Interviewer: The target is an S1 motif domain-containing protein from Actinomycetes: MEPQARVRYEVVRCSVYGHAPYGLLIESEDGERGFVDSSYITDNPGEPWPAVGQQLRCVVLCYTGDGRLCAAAIPLYVEMVAAADDPAAAADQWGSLTGRGRQHD

The starting nanobody, numbered sequentially rather than by an antibody scheme, is: QVQLQESGGGLVQPGGSLRLSCAASGFTFSIILERWYRQAPGEEREFVAFIIIRYGATNYADSVKGRFTISRDNGKNTLYLQMNSLKPEDTAVYFCVAVDTYSNESWGQGTQVTVSS

Computed backbone of the complex, before any changes:
Amino acid sequence: MEPQARVRYEVVRCSVYGHAPYGLLIESEDGERGFVDSSYITDNPGEPWPAVGQQLRCVVLCYTGDGRLCAAAIPLYVEMVAAADDPAAAADQWGSLTGRGRQHD
Amino acid sequence: QVQLQESGGGLVQPGGSLRLSCAASGFTFSIILERWYRQAPGEEREFVAFIIIRYGATNYADSVKGRFTISRDNGKNTLYLQMNSLKPEDTAVYFCVAVDTYSNESWGQGTQVTVSS
């Protein structure tokens, strides 16, 4: 049985297996590889990125054209989306509160 | 390293009200968000509401909107849930949860709320 692709705003546990100039290289608990763009790693610009080997709760944003998982790891974003009945509304609320608006379109 | 203690649960008739409290102690300075969850027997835990400590902004499950109000006394590190117009389907163990800047969760022990005629 093949695993189904994850949907936008699904929460997934991941581990960091590397750092790249553009962000974190992650592997999901189901073995899917992907990344967290640098803009979705932290709310605090001076904060060090999660270390290689660190476990994260991430929120699915999309898949790239070549099938890689694209996710967000900002703690407040993740916890707001994970807690909400309407994840899209929670993501919008996060954008309004932080002044960052939607990152993708 | 954050300890949570819920109180205020009990037995109430339909249409009644209860106020739950959750006192936080320990290393509370890194908490960014607090939540209420509930769990009825044989069911999975269900989101009820959250509050964002920095901004005071709140969010509610559709099933409780207009009836429940989450709030926080930051000076006392105490989270509240005011529950009005209670229904039998609100019967559950209610848990408070604190989430820190690293997404670590601390859970309380739970407090039972029973709504029956």

Designer: Every structure and binding outcome here is a computed prediction, not a measurement.

Interviewer: With the starting design as the template, what do the binder swaps Y55T and T58A do?

Designer: In CDR2, Tyr55 rests on target Leu97, and Thr58 makes a backbone hydrogen bond to target Gln93. Computed binding drops sharply, and the variant has no reliable pose. Threonine may be too short to cover the leucine, though either swap could be responsible.

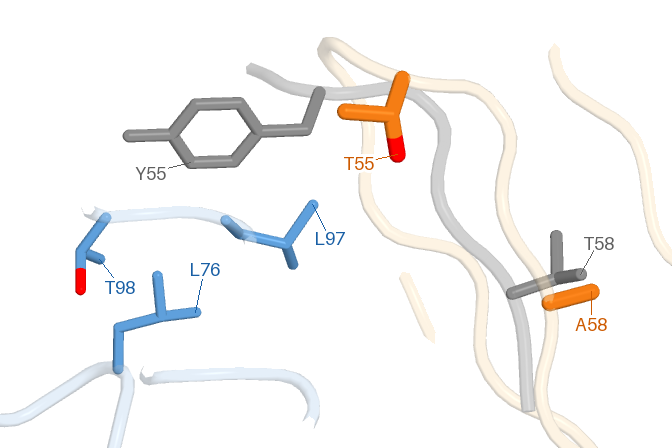
Y55T and T58A overlaid on the template's pose near target Leu76, Leu97 and Thr98, with old side chains gray, new ones orange and target residues blue. Throughout, dashed lines are the polar contacts of just the one model drawn; a bond that most other predictions lack is treated as absent in the text.

Interviewer: What about R35Y with T58R?

Designer: Arg35 in CDR1 forms a salt bridge with target Glu79 and touches Ala83, but sits near the target's like-charged Arg57. Binder Thr58 bonds to target Gln93. Predicted affinity is far lower, with no dependable placement. A rigid ring at 35 or a long, charged chain at 58 may fit poorly.

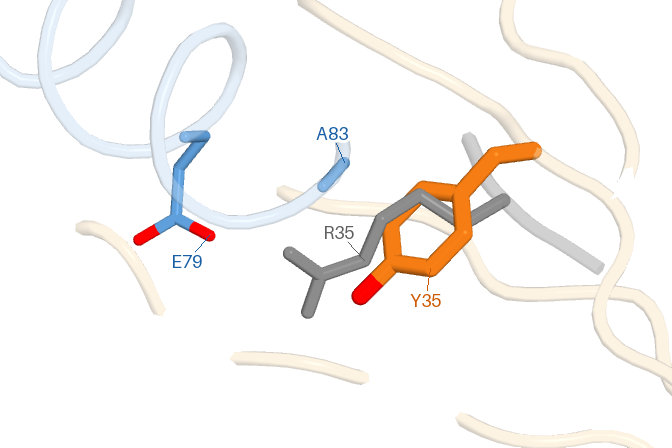
R35Y beside target Glu79 and Ala83.

Interviewer: And I32D with I52R?

Designer: Both isoleucines lie against a target helix, Ile32 on its Pro75 and Leu76, Ile52 on its Leu76 and Met80. The modelled interaction gets much weaker, and no clear pose emerges. Burying charges against this nonpolar patch is probably costly.

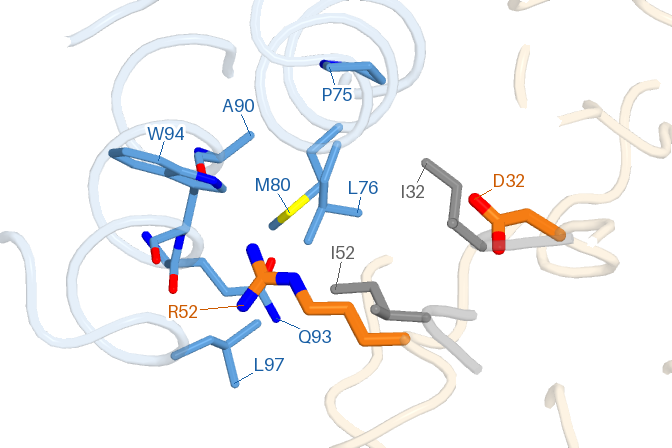
I32D and I52R overlaid near target Pro75, Leu76 and Met80.

Interviewer: How does I52L with T101S fare?

Designer: Ile52 contacts target Leu76 and Met80, while Thr101 in CDR3 only grazes target Pro75. Computed binding goes far down, leaving no trustworthy contacts to explain why. Leucine is as large as isoleucine but branches differently, so shape may matter at 52.

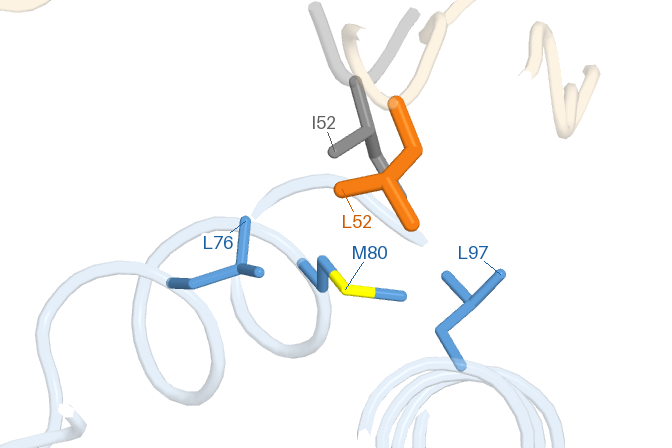
I52L overlaid near target Leu76, Met80 and Leu97.

Interviewer: What happens with F50Y and Y55L?

Designer: Phe50 in CDR2 covers target Met80 and Ala83, and Tyr55 meets target Leu97. The modelled interaction is much weaker, without a settled pose. The added hydroxyl at 50 may be hard to bury, or position 55 may need its ring.

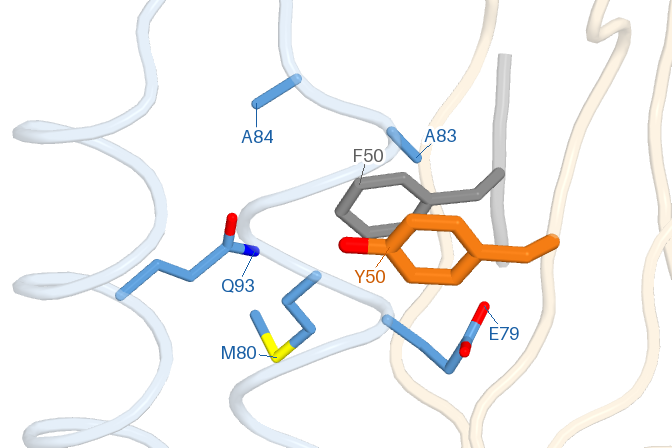
F50Y among target Glu79, Met80, Ala83 and Ala84.

Interviewer: Suppose the swaps are Y55G and T58S?

Designer: The original residues hold target Leu97 and Gln93, respectively. Predicted affinity falls steeply, and the binder's placement is uncertain. Serine is a modest change, so I suspect glycine, which removes the side chain and can loosen the loop.

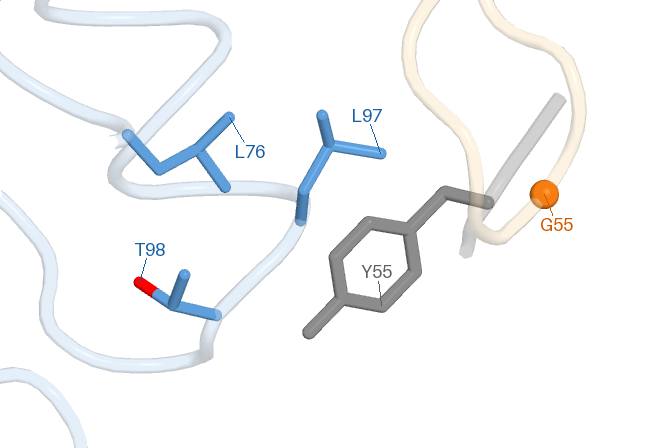
Y55G overlaid near target Leu76, Leu97 and Thr98.

Interviewer: What of I32A with A57Y?

Designer: Ile32 covers target Pro75 and Leu76, and Ala57 in CDR2 tucks against target Leu97. This variant has far lower computed binding and no convincing pose. Alanine could leave a gap at 32, while tyrosine could crowd a space suited to a methyl group.

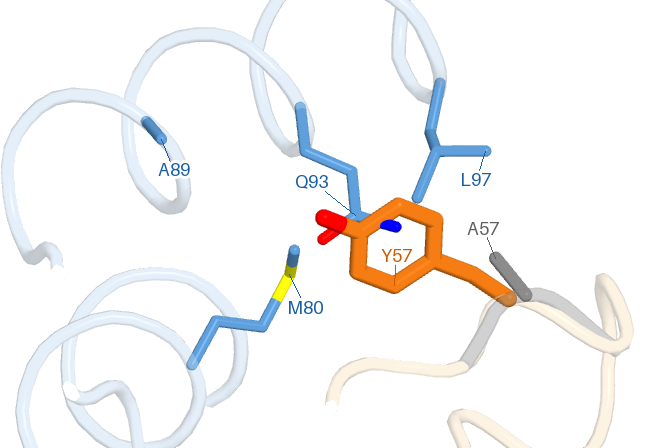
A57Y overlaid near target Met80, Gln93 and Leu97.

Interviewer: And I32K together with T58P?

Designer: Ile32 sits on target Pro75 and Leu76, and Thr58 has its backbone bond to target Gln93. The modelled interaction weakens greatly, with no reliable arrangement. Lysine's charge plausibly suits that nonpolar surface badly, and this pair cannot tell us what proline does alone.

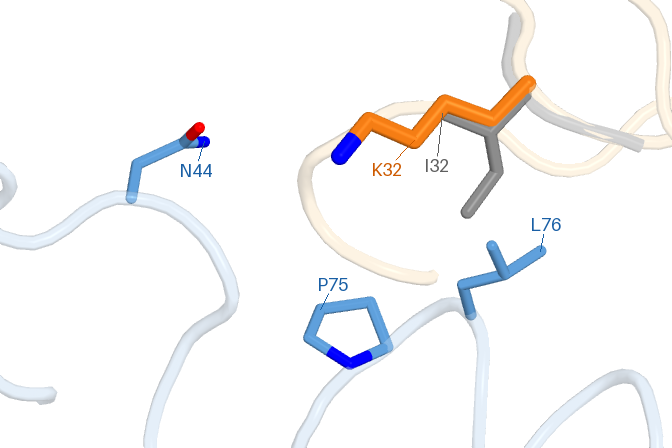
I32K overlaid near target Asn44, Pro75 and Leu76.

Interviewer: What do L33G and F50V do?

Designer: Leu33 in CDR1 leans on target Glu79 and Met80, and Phe50 on target Met80 and Ala83. Predicted affinity is much lower, and the pose is unresolved. Shrinking both side chains probably strips away much of the cover around that methionine.

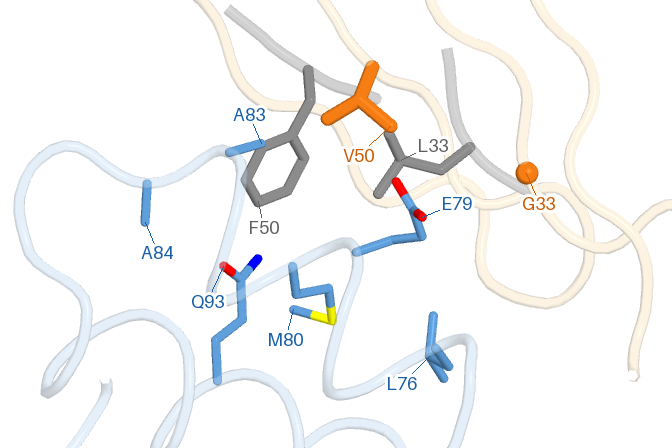
L33G and F50V beside target Glu79, Met80 and Ala83.

Interviewer: How about I52L paired with V99N?

Designer: Ile52 touches target Leu76 and Met80, and Val99 in CDR3 lies against target Glu79. Computed binding goes down heavily, with no dependable pose. Two variants now cast suspicion on leucine at 52, although asparagine's larger, polar side chain could also contribute.

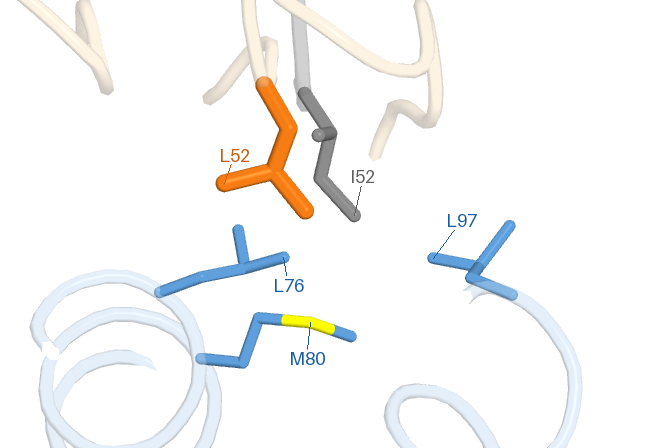
I52L beside target Leu76, Met80 and Leu97.

Interviewer: What comes of I32W and Y55V?

Designer: Ile32 meets target Pro75 and Leu76, and Tyr55 covers target Leu97. The result is a far weaker modelled interaction and no clear placement. Tryptophan may be too bulky at 32, and valine may lack the reach needed at 55.

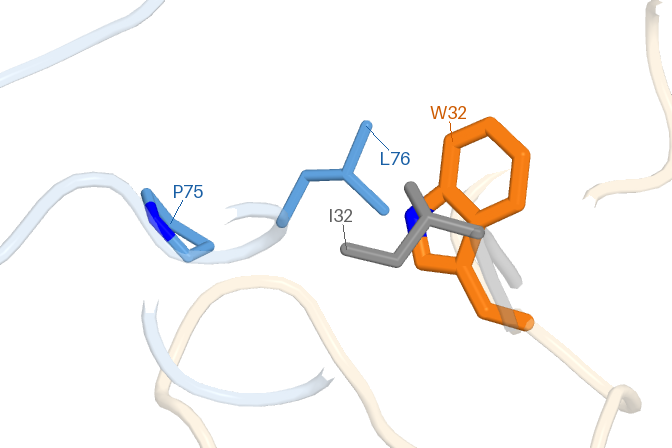
I32W overlaid near target Pro75 and Leu76.

Interviewer: And I32Y with S103T?

Designer: Ile32 rests on target Pro75 and Leu76, while Ser103 in CDR3 hydrogen-bonds to target Glu79. Predicted affinity ends up far lower, and the new contacts are uncertain. The ring may crowd position 32, or threonine's methyl may turn the hydroxyl away from the glutamate.

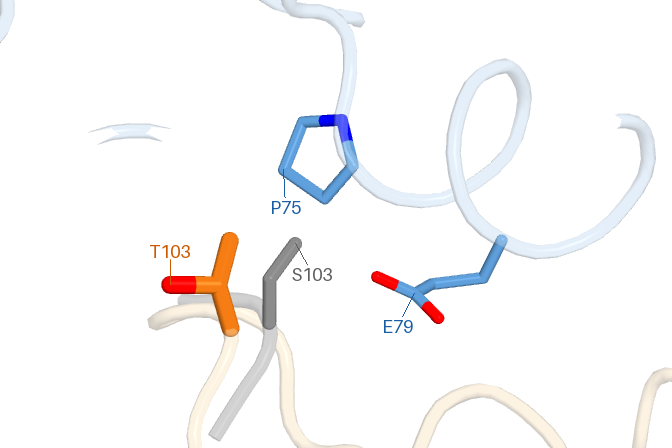
S103T overlaid near target Pro75 and Glu79.

Interviewer: What about I32L with A57V?

Designer: Ile32 contacts target Pro75 and Leu76, and Ala57 adjoins target Leu97. Computed binding declines steeply, with no credible pose. Leucine preserves size and nonpolar character, so extra bulk at 57 seems the likelier cause.

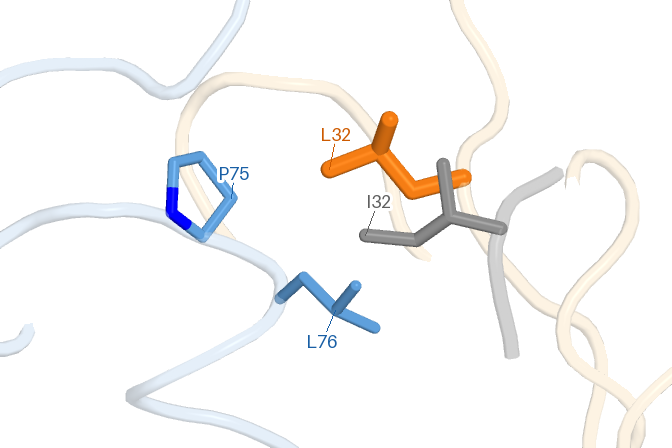
I32L beside target Pro75 and Leu76.

Interviewer: How do V99T and T101S fare?

Designer: Val99 lies against target Glu79, and Thr101 brushes target Pro75. The modelled interaction gets stronger, so this variant becomes the template. Thr99 and Ser101 keep those contacts, while binder Arg35 loses its salt bridge to target Glu79 and its contact with Ala83. Threonine keeps valine's branched shape and may be a better neighbour for a carboxylate, but the contacts do not clearly explain the gain, and neither swap is isolated.

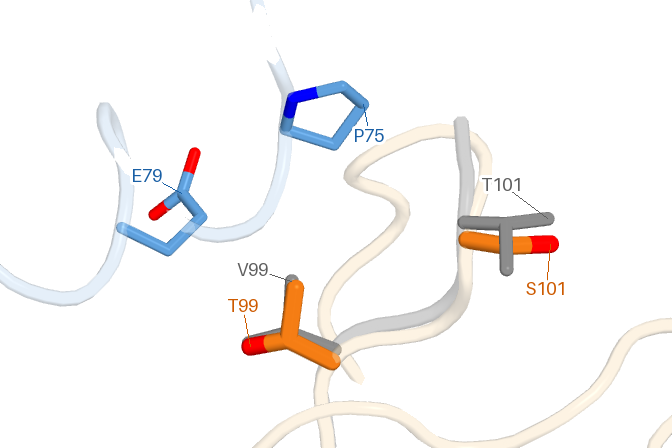
V99T and T101S beside target Pro75 and Glu79.

Interviewer: On that template, what do I32L and I52V do?

Designer: Ile32 covers target Pro75 and Leu76, and Ile52 covers target Leu76 and Met80. Computed binding goes up, and both swaps carry forward. Leu32 and Val52 keep the same partners. Elsewhere, binder Phe47 gains contact with target Asp85, and binder Tyr55 with target Leu76. Valine is smaller than isoleucine but, unlike leucine, shares its branching next to the backbone, which may let the surfaces settle together. Leucine's acceptance at 32 also points toward A57V as the earlier problem.

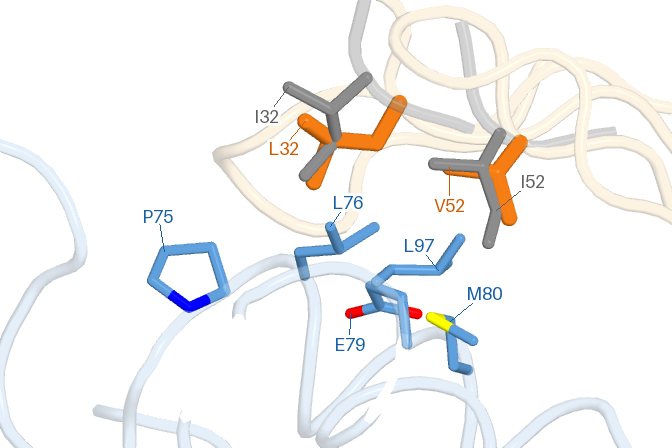
I32L and I52V among target Pro75, Leu76 and Met80.

Interviewer: What happens with E34M and T58P?

Designer: Glu34 in CDR1 has no consistent target contact, and Thr58 makes the backbone bond to target Gln93. Predicted affinity is higher, and both swaps join the template. Pro58 keeps that bond, Met34 has no steady partner on the target either, and binder Tyr55 loses its contact with target Leu76. These contacts leave the gain unexplained. Proline might stiffen the backbone, or methionine might help the nanobody's own packing. Either way, lysine now looks the likelier problem in the I32K and T58P variant.

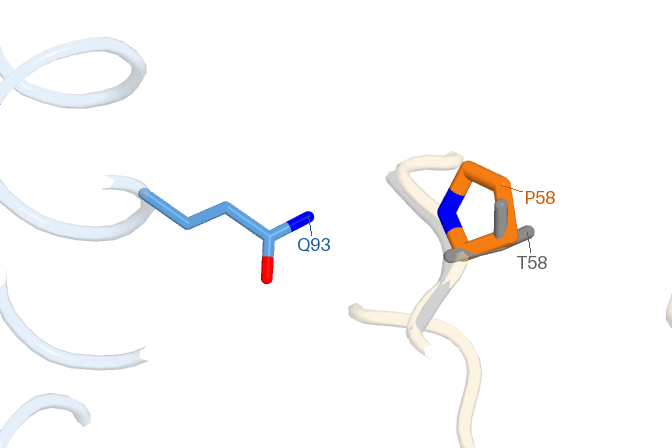
T58P beside target Gln93.

Interviewer: And A57P with S103T?

Designer: Ala57 touches target Leu97, and Ser103 hydrogen-bonds to target Glu79. The modelled interaction becomes far weaker, with no reliable pose, so the template stays. A proline next to Pro58 may distort CDR2, or threonine may disturb the bond to the glutamate.

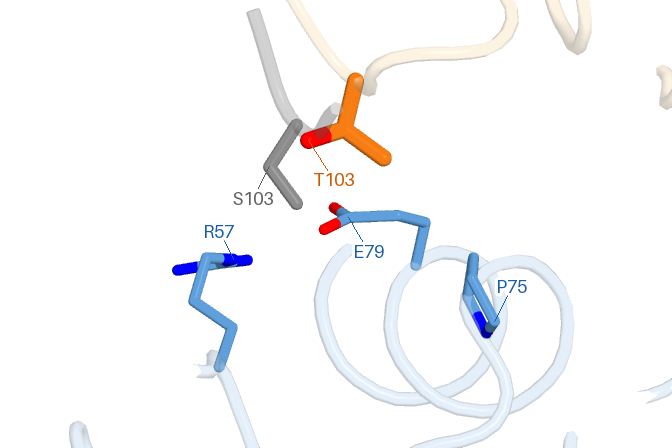
S103T overlaid near target Arg57, Pro75 and Glu79.

Interviewer: Which design comes out best overall?

Designer: The template carrying I32L, E34M, I52V, T58P, V99T and T101S. Its predicted affinity is far higher than the starting design's, and its interface is modelled with confidence. Its sequence is: QVQLQESGGGLVQPGGSLRLSCAASGFTFSILLMRWYRQAPGEEREFVAFIVIRYGAPNYADSVKGRFTISRDNGKNTLYLQMNSLKPEDTAVYFCVATDSYSNESWGQGTQVTVSS

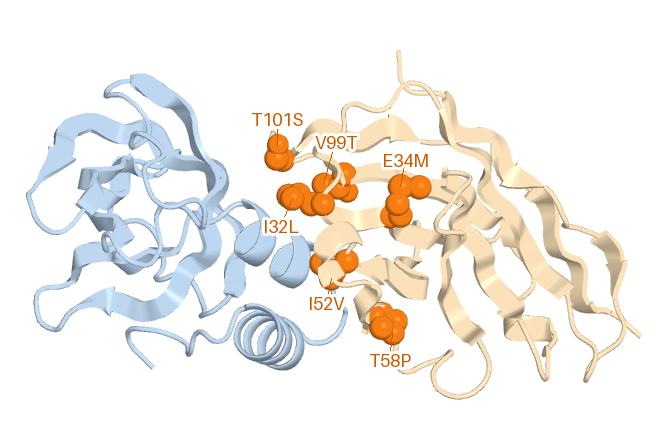
The final complex, with the target pale blue, the binder pale orange and side chains that differ from the start as orange spheres.

Interviewer: So what does this target want from a binder?

Designer: The predictions favor closely fitted nonpolar side chains over its helical surface. Binder Leu32, Leu33, Phe50 and Val52 together cover target Pro75, Leu76, Met80 and Ala83, and framework Phe47 reaches the target's loop at Ala84 and Asp85. Binder Tyr55 and Ala57 meet target Leu97, apparently best with a ring at 55 and a small side chain at 57.

Polar contacts complete the site. Target Glu79 lies against binder Thr99 and hydrogen-bonds with binder Ser103. Target Gln93 has a backbone bond with binder Pro58 and a hydrogen bond with binder Asn59, and target Asp85 has a backbone bond with binder Asp62.

Because the swaps come in pairs, the warnings are inferences. The predictions favor avoiding charge at 32 and 52, aromatic bulk at 32, leucine at 52, larger residues at 57 and threonine at 103. They also favor keeping Leu33, Phe50 and Tyr55 and making small adjustments of shape around them.